# Reading a nanobody's contacts on acetyl-coenzyme A synthetase

The surface covered here pairs a greasy hollow with a ring of acid. Target residues Y26, V63, P67, I78, L79 and H82 line the hollow. Around it lie the glutamates E37, E59, E61, E84 and E87, with H64 and A35 on nearby loops and W90 close to the chain's end. The target is acetyl-coenzyme A synthetase from the spider *Stegodyphus dumicola*, possibly a single domain of it.

The binder is a nanobody, which reaches its target mainly through three loops, CDR1, CDR2 and CDR3. Its residues are numbered sequentially along the chain, not by an antibody scheme. Structures and binding effects alike are computed here; none has been measured.

Target sequence: MQHPAVHEVAVVGAPDPLRGAKVKAYVVLQDGWEATETLVRELQQHAKRLTAPYKYPREIEFVHTLPKTFSGKVKRDILRKHAENGEGSWE

Starting nanobody: QVQLVESGGGLVQAGGSLRLSCAASGSSISFYPMGWYRQAPGKERELVAAISSSGSRTYYADSVKGRFTISRDNAKNTVYLQMNSLKPEDTAVYYCAAKDTFGPKIYWGQGTQVTVSS

Backbone model:
């Protein structure tokens, strides 16, 4: 997802009661951008223009950093577990 | 770096209500999952309620479900805990917390005392 507000993004599948699964994006914003619901909708619309309609992120969560290995690869297993259990595993 | 200040604690009779507020400064709470913890004397600090950075997901400890409600107001950079049907066992110091979702750090407030008399 290429957008002026986005510094980094990682996308995973997440559980969805309605569809069984949905696309969730974890977004690190560029400096000077604010995490707002308006920006969520703008990013979703931007992603719809660039990908298949069912592949755009239906859920966006803004974070300060992404979990990475020492080599700099995003740890997607951590993202998937967070997307599945974020409520009870907040700590 | 975010700084958190709780308010709204006090003495209340059993069955009463209180609303706790957590005012944030230094950063927007939009970037943080937020939570309320409590610690009674001689006990470990326990998570009472949490709300995701987007506000789309909430968590409540079983002991407070149906009685407590966490909410956030990003325009005021504030998180709330509405506490209804209070019981003596809810007596504790209540702490607001902000977590960097994938970072190791939790930012804590100073705490506010809630005392529920029978």
């Amino acid at each position: 997802m290429q957008h002026p507000a986005v510094h980094e993004v990682a996308v995973v599948g997440a559980p969805d009661p309605l569809r069984g699964a949905k696309v969730k994006a974890y977004v690190v914003l560029q400096d000077g951008w604010e995490a707002t619901e308006t920006l969520v909708r703008e990013l979703q619309q931007h992603a719809k223009r660039l990908t298949a309609p069912y592949k755009y992120p239906r859920e966006i969560e803004f974070v300060h950093t992404l979990p990475k290995t020492f080599s700099g690869k995003v740890k997607r297993d951590i993202l998937r577990k967070h997307a599945e259990n974020g409520e009870g595993s907040w700590e | 770096q975010v700084q958190l200040v709780e308010s709204g604690g006090g003495l209340v009779q059993a069955g009463g209500s209180l609303r706790l507020s957590c005012a944030a400064s230094g950063s927007s709470i939009s970037f943080y999952p937020m939570g309320w913890y409590r610690q009674a004397p001689g006990k470990e600090r326990e998570l009472v309620a949490a709300i995701s950075s987007s506000g789309s997901r909430t968590y409540y400890a079983d002991s407070v479900k149906g009685r407590f409600t966490i909410s956030r107001d990003n325009a005021k950079n504030t998180v709330y805990l509405q506490m209804n049907s209070l019981k003596p066992e809810d007596t504790a110091v209540y702490y607001c917390a902000a977590k960097d979702t994938f970072g190791p750090k939790i930012y804590w407030g100073q705490g506010t005392q809630v005392t529920v008399s029978s």

At the start, the binder's F102 fills the hollow, Y32 and D100 meet H64, and several residues, including P33, L47 and A50, rest against W90. This design is the first incumbent, and each candidate is compared with the incumbent of its moment.

## 1. S54G and F102L

One swap is in CDR2, S54G, and one in CDR3, F102L. The candidate ranks about level with the incumbent, which stays. F102 touches all six residues of the hollow; L102 keeps Y26, V63, L79 and H82 but loses P67 and I78. G54 gains a backbone hydrogen bond to E87, and the pose shifts. Leucine is smaller but still greasy, which may be why the hollow tolerates it.

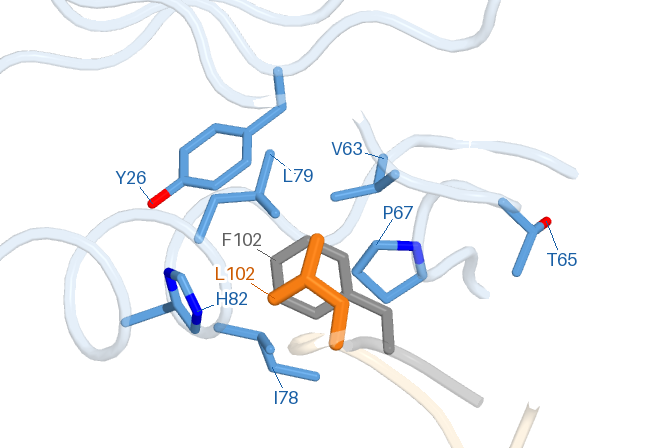
F102L beside target residues Y26, V63, P67, I78, L79 and H82, with the old side chain gray, the new one orange and the target's residues blue. These views use one predicted model apiece and draw its polar contacts as dashes; only those that persist from model to model count as bonds in the text.

## 2. S30M and P33S

Both swaps fall in CDR1. The pair ranks far higher and becomes the incumbent. S30 had hydrogen-bonded to the backbone of A35; M30 instead lies across A35, T36, E37 and F62. S33 keeps P33's contact with W90 and adds a hydrogen bond to E87. Methionine's longer, greasy side chain probably suits the A35 and F62 patch, though the two swaps are not separated here.

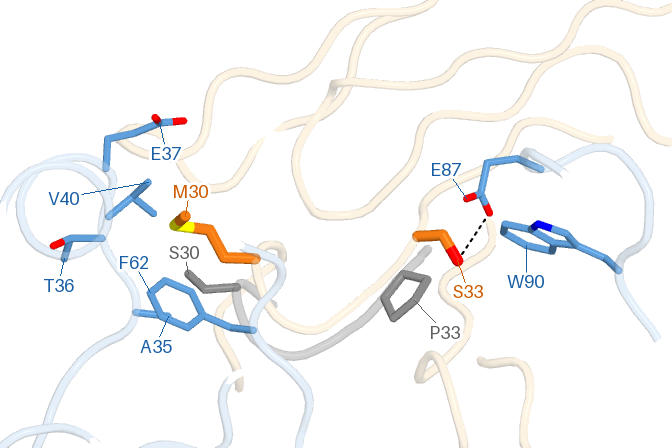
S30M and P33S near target residues A35, T36, E37, F62, E87 and W90.

## 3. S33D and S56D

Here CDR1 and CDR2 each receive an acid. The candidate ranks lower, so the incumbent stays. D33 exchanges the hydrogen bond to E87 for others to H82 and S89, but sits close to E61. D56 loses the hydrogen bond to E59 and forms salt bridges with K22 and K24, while lying near E59 and E61. Repulsion between negative charges likely outweighs the new bonds.

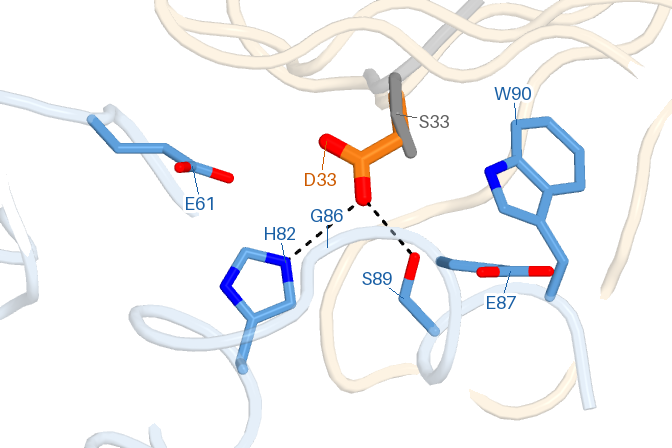
S33D near target residues E61, H82, E87, S89 and W90.

## 4. G35S and D100S

G35S is at the end of CDR1 and D100S in CDR3. The result ranks far lower, and the incumbent stays. In the incumbent, G35 hardly meets the target, while D100 hydrogen-bonds to H64 and rests on it. The prediction settles on no reliable pose for the variant, so its contacts cannot explain the drop. Losing the acid beside H64 is one possible cause.

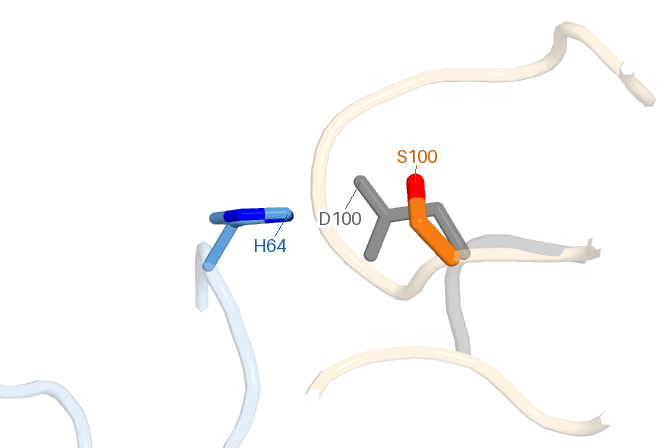
D100S near target residue H64, with the variant laid onto the earlier design's pose.

## 5. Y32E and A50I

Y32E changes CDR1 and A50I changes CDR2. This candidate also ranks far lower and is not carried forward. Y32 had rested on H64, and A50 on E87 and W90. Again the modelled pose is too uncertain to read. The bulkier isoleucine may crowd a spot that fits alanine, but nothing here tells the two swaps apart.

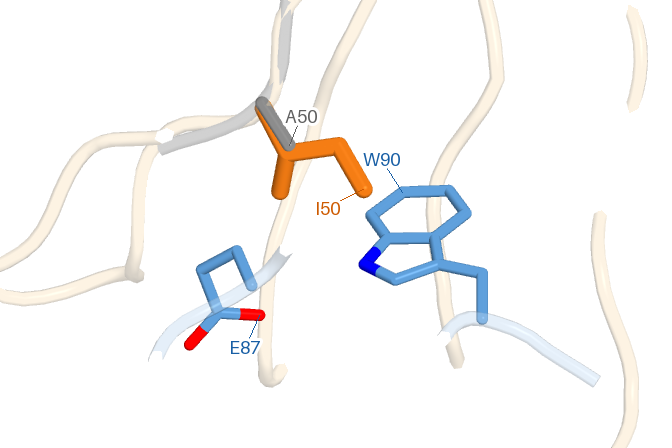
A50I near target residues E87 and W90, with the variant laid onto the earlier design's pose.

## 6. M30S, S53T and R57S

One swap is in CDR1 and two are in CDR2. Together they rank lower, leaving the incumbent in place. S30 only grazes E34 and A35, where M30 had covered four residues. T53 trades its contacts with E61 for a hydrogen bond to the backbone of F62, and S57 loses R57's hydrogen bond to the backbone of A83. The smaller side chains at 30 and 57 probably leave surface uncovered.

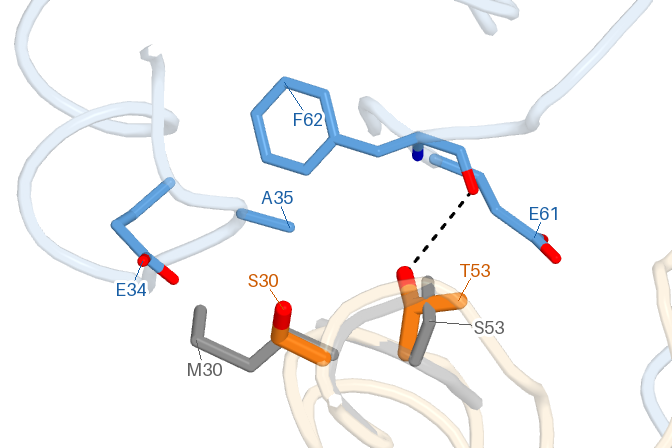
M30S and S53T near target residues E34, A35, E61 and F62, with the old binder laid onto the new pose.

## 7. M30S and R57S

Two of those swaps return without the third. The pair ranks lower, and the incumbent stays. S30 now hydrogen-bonds to the backbone of A35, but it gives up T36, E37 and F62; S57 again lacks the bond to A83. The drop therefore does not need S53T. A single polar contact at position 30 seems a poor substitute for methionine's broad cover.

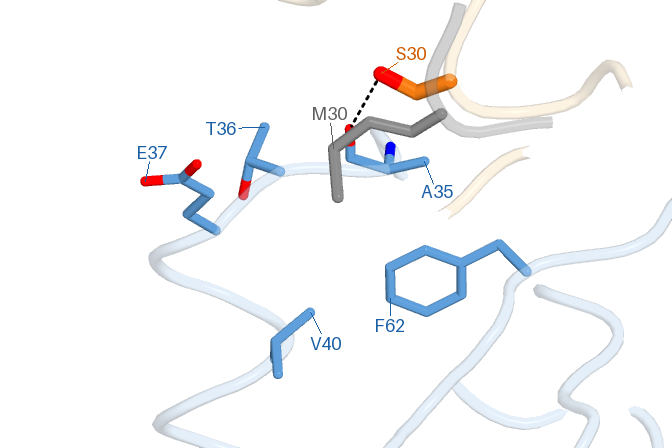
M30S near target residues A35, T36, E37 and F62.

## 8. I51V and S53I

Both swaps are in CDR2. The candidate ranks about even with the incumbent, which is kept. I51 scarcely meets the target, and V51 does no more. I53 still rests on E61 but loses the serine's hydrogen bond to it, gaining one from its own backbone to E87. Elsewhere, the bonds from S54 and S56 to E59 disappear. Gains and losses may simply offset each other.

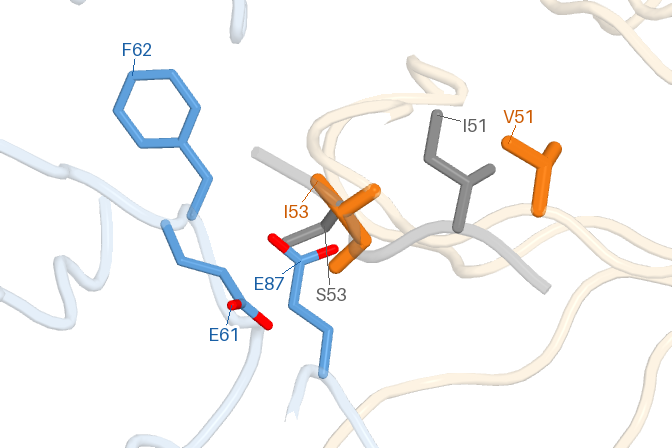
S53I and I51V near target residues E61, F62 and E87.

## 9. S54T and K99R

This candidate combines S54T in CDR2 with K99R in CDR3. It ranks higher and becomes the incumbent. T54 keeps the hydrogen bond to E59 and now also rests on E59 and E61. R99 lies against W90, just as K99 did. Threonine's extra methyl group, which adds contact without costing the hydroxyl, is the likelier source of the gain.

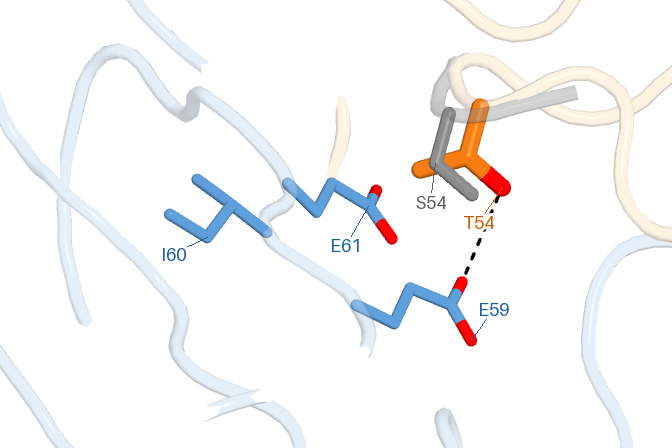
S54T near target residues E59, I60 and E61.

## 10. S27D, A97F and D100E

S27D is in CDR1; A97F and D100E are in CDR3. The trio ranks higher and is carried forward as the incumbent. D27 gains a hydrogen bond to H64. E100 still rests on H64 but loses D100's hydrogen bond, and F97 has no lasting contact where A97 had touched W90. Acids plausibly suit the neighborhood of a histidine, but the contacts do not show which swap matters.

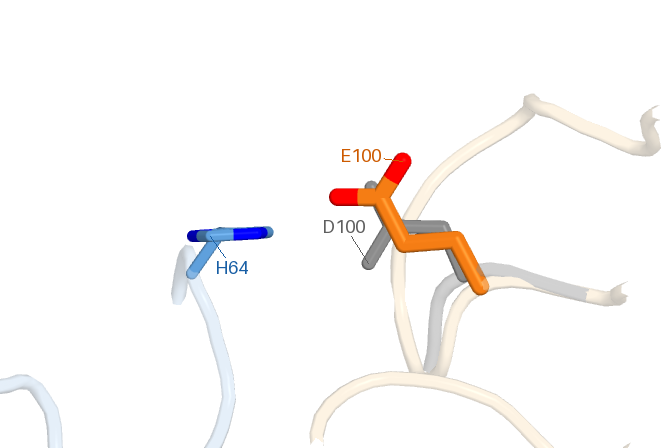
D100E near target residue H64.

## 11. Y59F and F102N

The swaps are Y59F in CDR2 and F102N in CDR3. The outcome is a far lower rank, and the incumbent stays. N102 leaves the hollow for H64, T65, W90 and E91, gathering hydrogen bonds there. F59 loses Y59's contact with W90, as do S33, L47 and A50 while the pose shifts. A polar asparagine probably cannot replace phenylalanine in a greasy hollow.

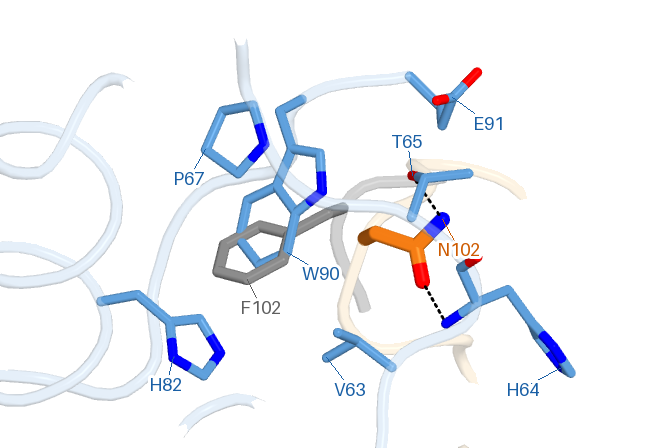
F102N near target residues V63, H64, T65, P67, H82, W90 and E91.

## 12. S28A, S52N and F102R

This time the swaps span all three loops: S28A, S52N and F102R. The candidate ranks far lower and is set aside. R102 forms a salt bridge with E91 and touches W90, but abandons the hollow. The pose shifts, N52 loses S52's contact with E87, and A28 still only brushes A35. The new salt bridge apparently does not repay the lost greasy contact.

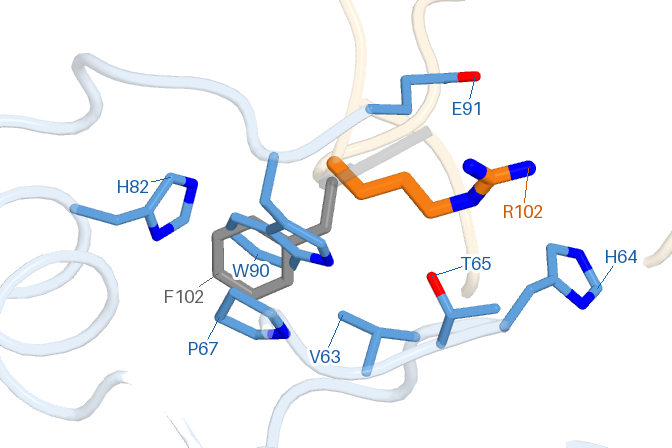
F102R near target residues V63, H64, T65, P67, H82, W90 and E91.

## 13. Y59D and T101Y

Y59D changes CDR2 and T101Y changes CDR3. Together they rank lower, so the incumbent remains. D59 still touches W90 and even gains a hydrogen bond to it. Y101 loses the hydrogen bond to E61 and the contact with V63, resting on H82 and E87 instead. Tyrosine may be too large for a place where threonine reaches E61.

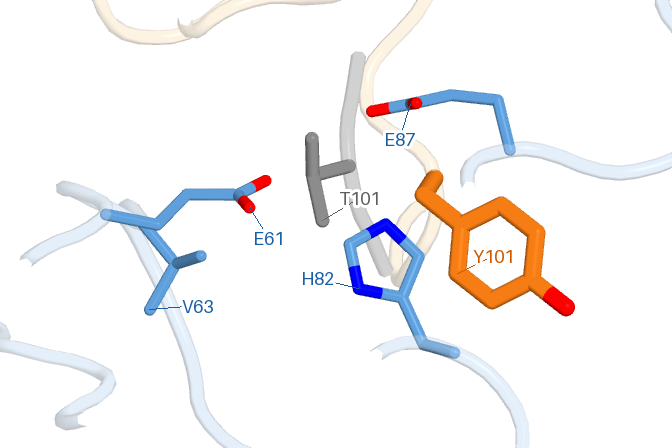
T101Y near target residues E61, V63, H82 and E87.

## 14. S53T, R99K and T101S

S53T is in CDR2, while R99K and T101S are in CDR3. The candidate ranks higher and becomes the incumbent. S101 keeps the hydrogen bond to E61 and adds one to H82, though it gives up V63. T53 rests on E61 without S53's hydrogen bond, and K99 loses R99's bond to the backbone of S89. The small hydroxyl at 101 may suit this polar corner, but the three swaps are not separated.

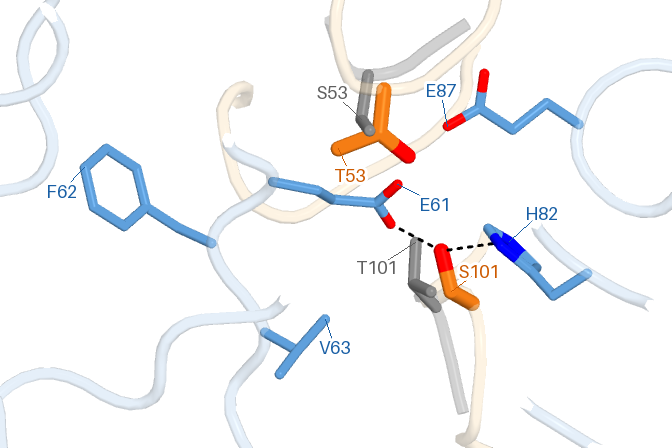
T101S and S53T near target residues E61, F62, V63, H82 and E87.

## 15. F31T and S56L

CDR1 takes F31T and CDR2 takes S56L. The pair ranks lower, and the incumbent stays. T31 hydrogen-bonds to H64 but loses F31's contacts with A35 and V63. L56 rests on E59 without S56's hydrogen bond to it. Less greasy cover at 31 and a greasy side chain beside an acid are both plausible causes.

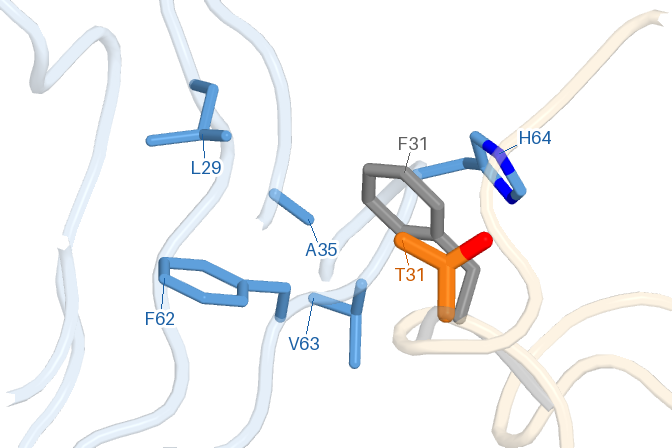
F31T near target residues A35, F62, V63 and H64.

## 16. Y32T, S56V and R57K

Y32T is in CDR1; S56V and R57K are in CDR2. The trio ranks far lower and is not kept. None of the three new side chains holds a lasting contact, so the hydrogen bonds from S56 to E59 and from R57 to the backbone of E84 are gone. The pose also shifts. Lysine shares arginine's charge, so charge alone evidently does not secure position 57.

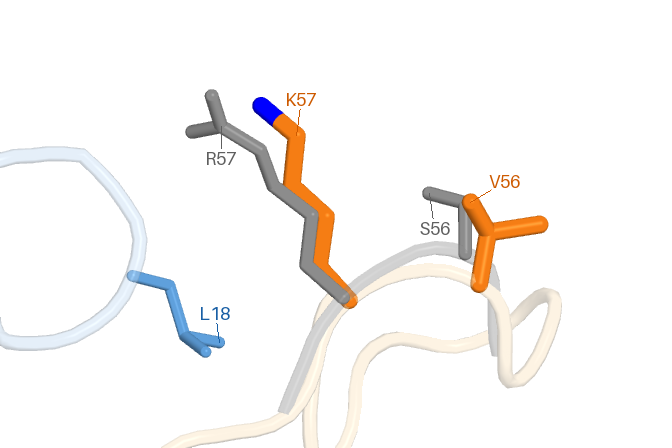
R57K and S56V near target residue L18, with the old binder laid onto the new pose.

## 17. D27S and F97A

D27S in CDR1 and F97A in CDR3 restore two earlier residues. The candidate ranks about the same, and the incumbent stays. S27 loses the hydrogen bond to H64, but Y32 now rests there; A97 still touches W90, as F97 did. Neighboring contacts may make up the difference, so neither D27 nor F97 looks essential.

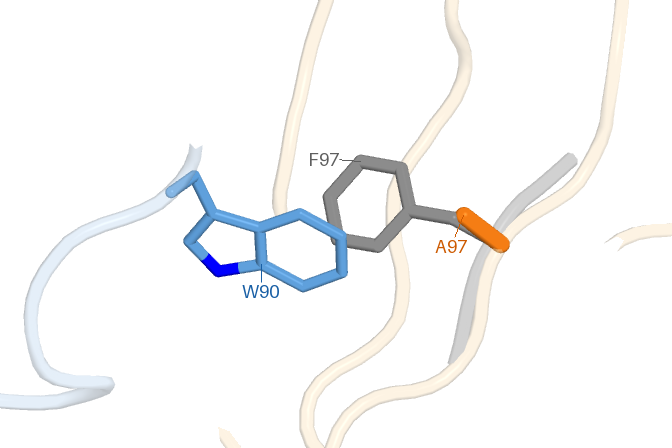
F97A near target residue W90.

## 18. S28D and S101T

The swaps are S28D in CDR1 and S101T in CDR3. This candidate ranks lower, and the incumbent is retained. D28 hydrogen-bonds to the backbone of A35 but lies close to E34. T101 regains V63 and keeps E61, yet loses the hydrogen bond to H82. Like charges at 28 and the lost bond at 101 are both reasonable suspects.

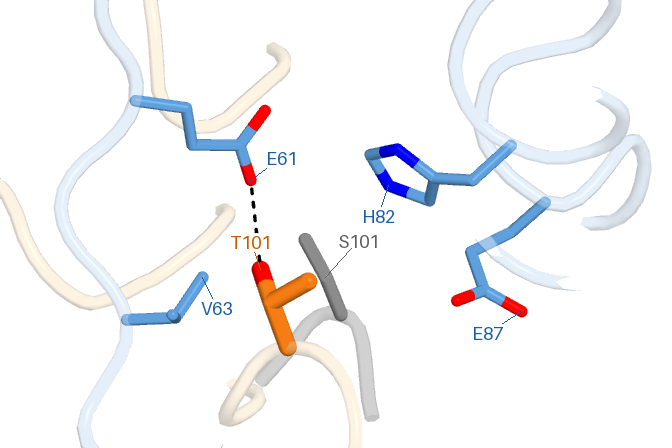
S101T near target residues E61, V63, H82 and E87.

## 19. S33G and S56T

S33G alters CDR1 and S56T alters CDR2. The pair ranks level with the incumbent, which stays. G33 loses S33's hydrogen bond to W90 and most of its contact there, and T56 barely reaches E59. Both lost hydrogen bonds are therefore probably worth little in the prediction.

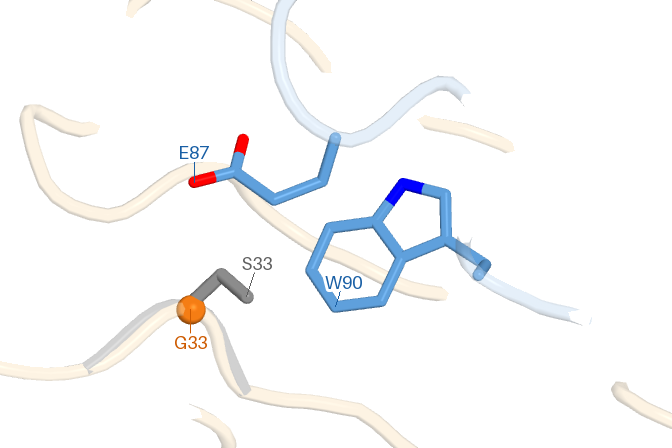
S33G near target residues E87 and W90.

## The overall best

The best design is the one from candidate 14, predicted to rank far higher than the start, with a confidently modelled interface.

Final nanobody: QVQLVESGGGLVQAGGSLRLSCAASGDSIMFYSMGWYRQAPGKERELVAAISTTGSRTYYADSVKGRFTISRDNAKNTVYLQMNSLKPEDTAVYYCFAKESFGPKIYWGQGTQVTVSS

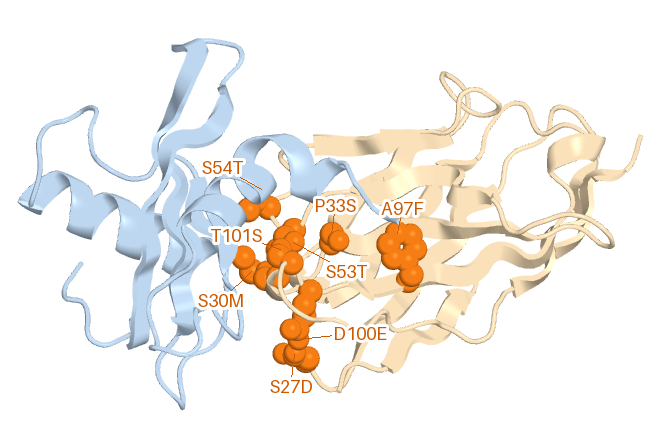
The whole final complex, with the target pale blue, the binder pale orange and the side chains that differ from the start shown as orange spheres.

## What this target wants from a binder

The predictions favor a large greasy side chain at 102 to fill the hollow. Phenylalanine serves, leucine comes close, and asparagine and arginine appear only in candidates that rank far lower. Position 30 wants a long greasy side chain over A35 and F62, and phenylalanine at 31 seems to extend that cover.

Near E59 and E61, small hydroxyl side chains do well: threonine at 54 and serine at 101. Position 56 accepts serine or threonine, while aspartate, leucine and valine there all accompany lower ranks. Arginine at 57 and tyrosines at 32 and 59 are best kept, though their replacements were never tested alone. L47 and a small A50 lie against W90. Position 33 tolerates serine or glycine.

Charge needs care. An acid at 100 appears to suit H64, whereas acids near E34, E59 or E61 coincide with lower ranks. The main thing to avoid is trading greasy contact in the hollow for new polar bonds at its edge.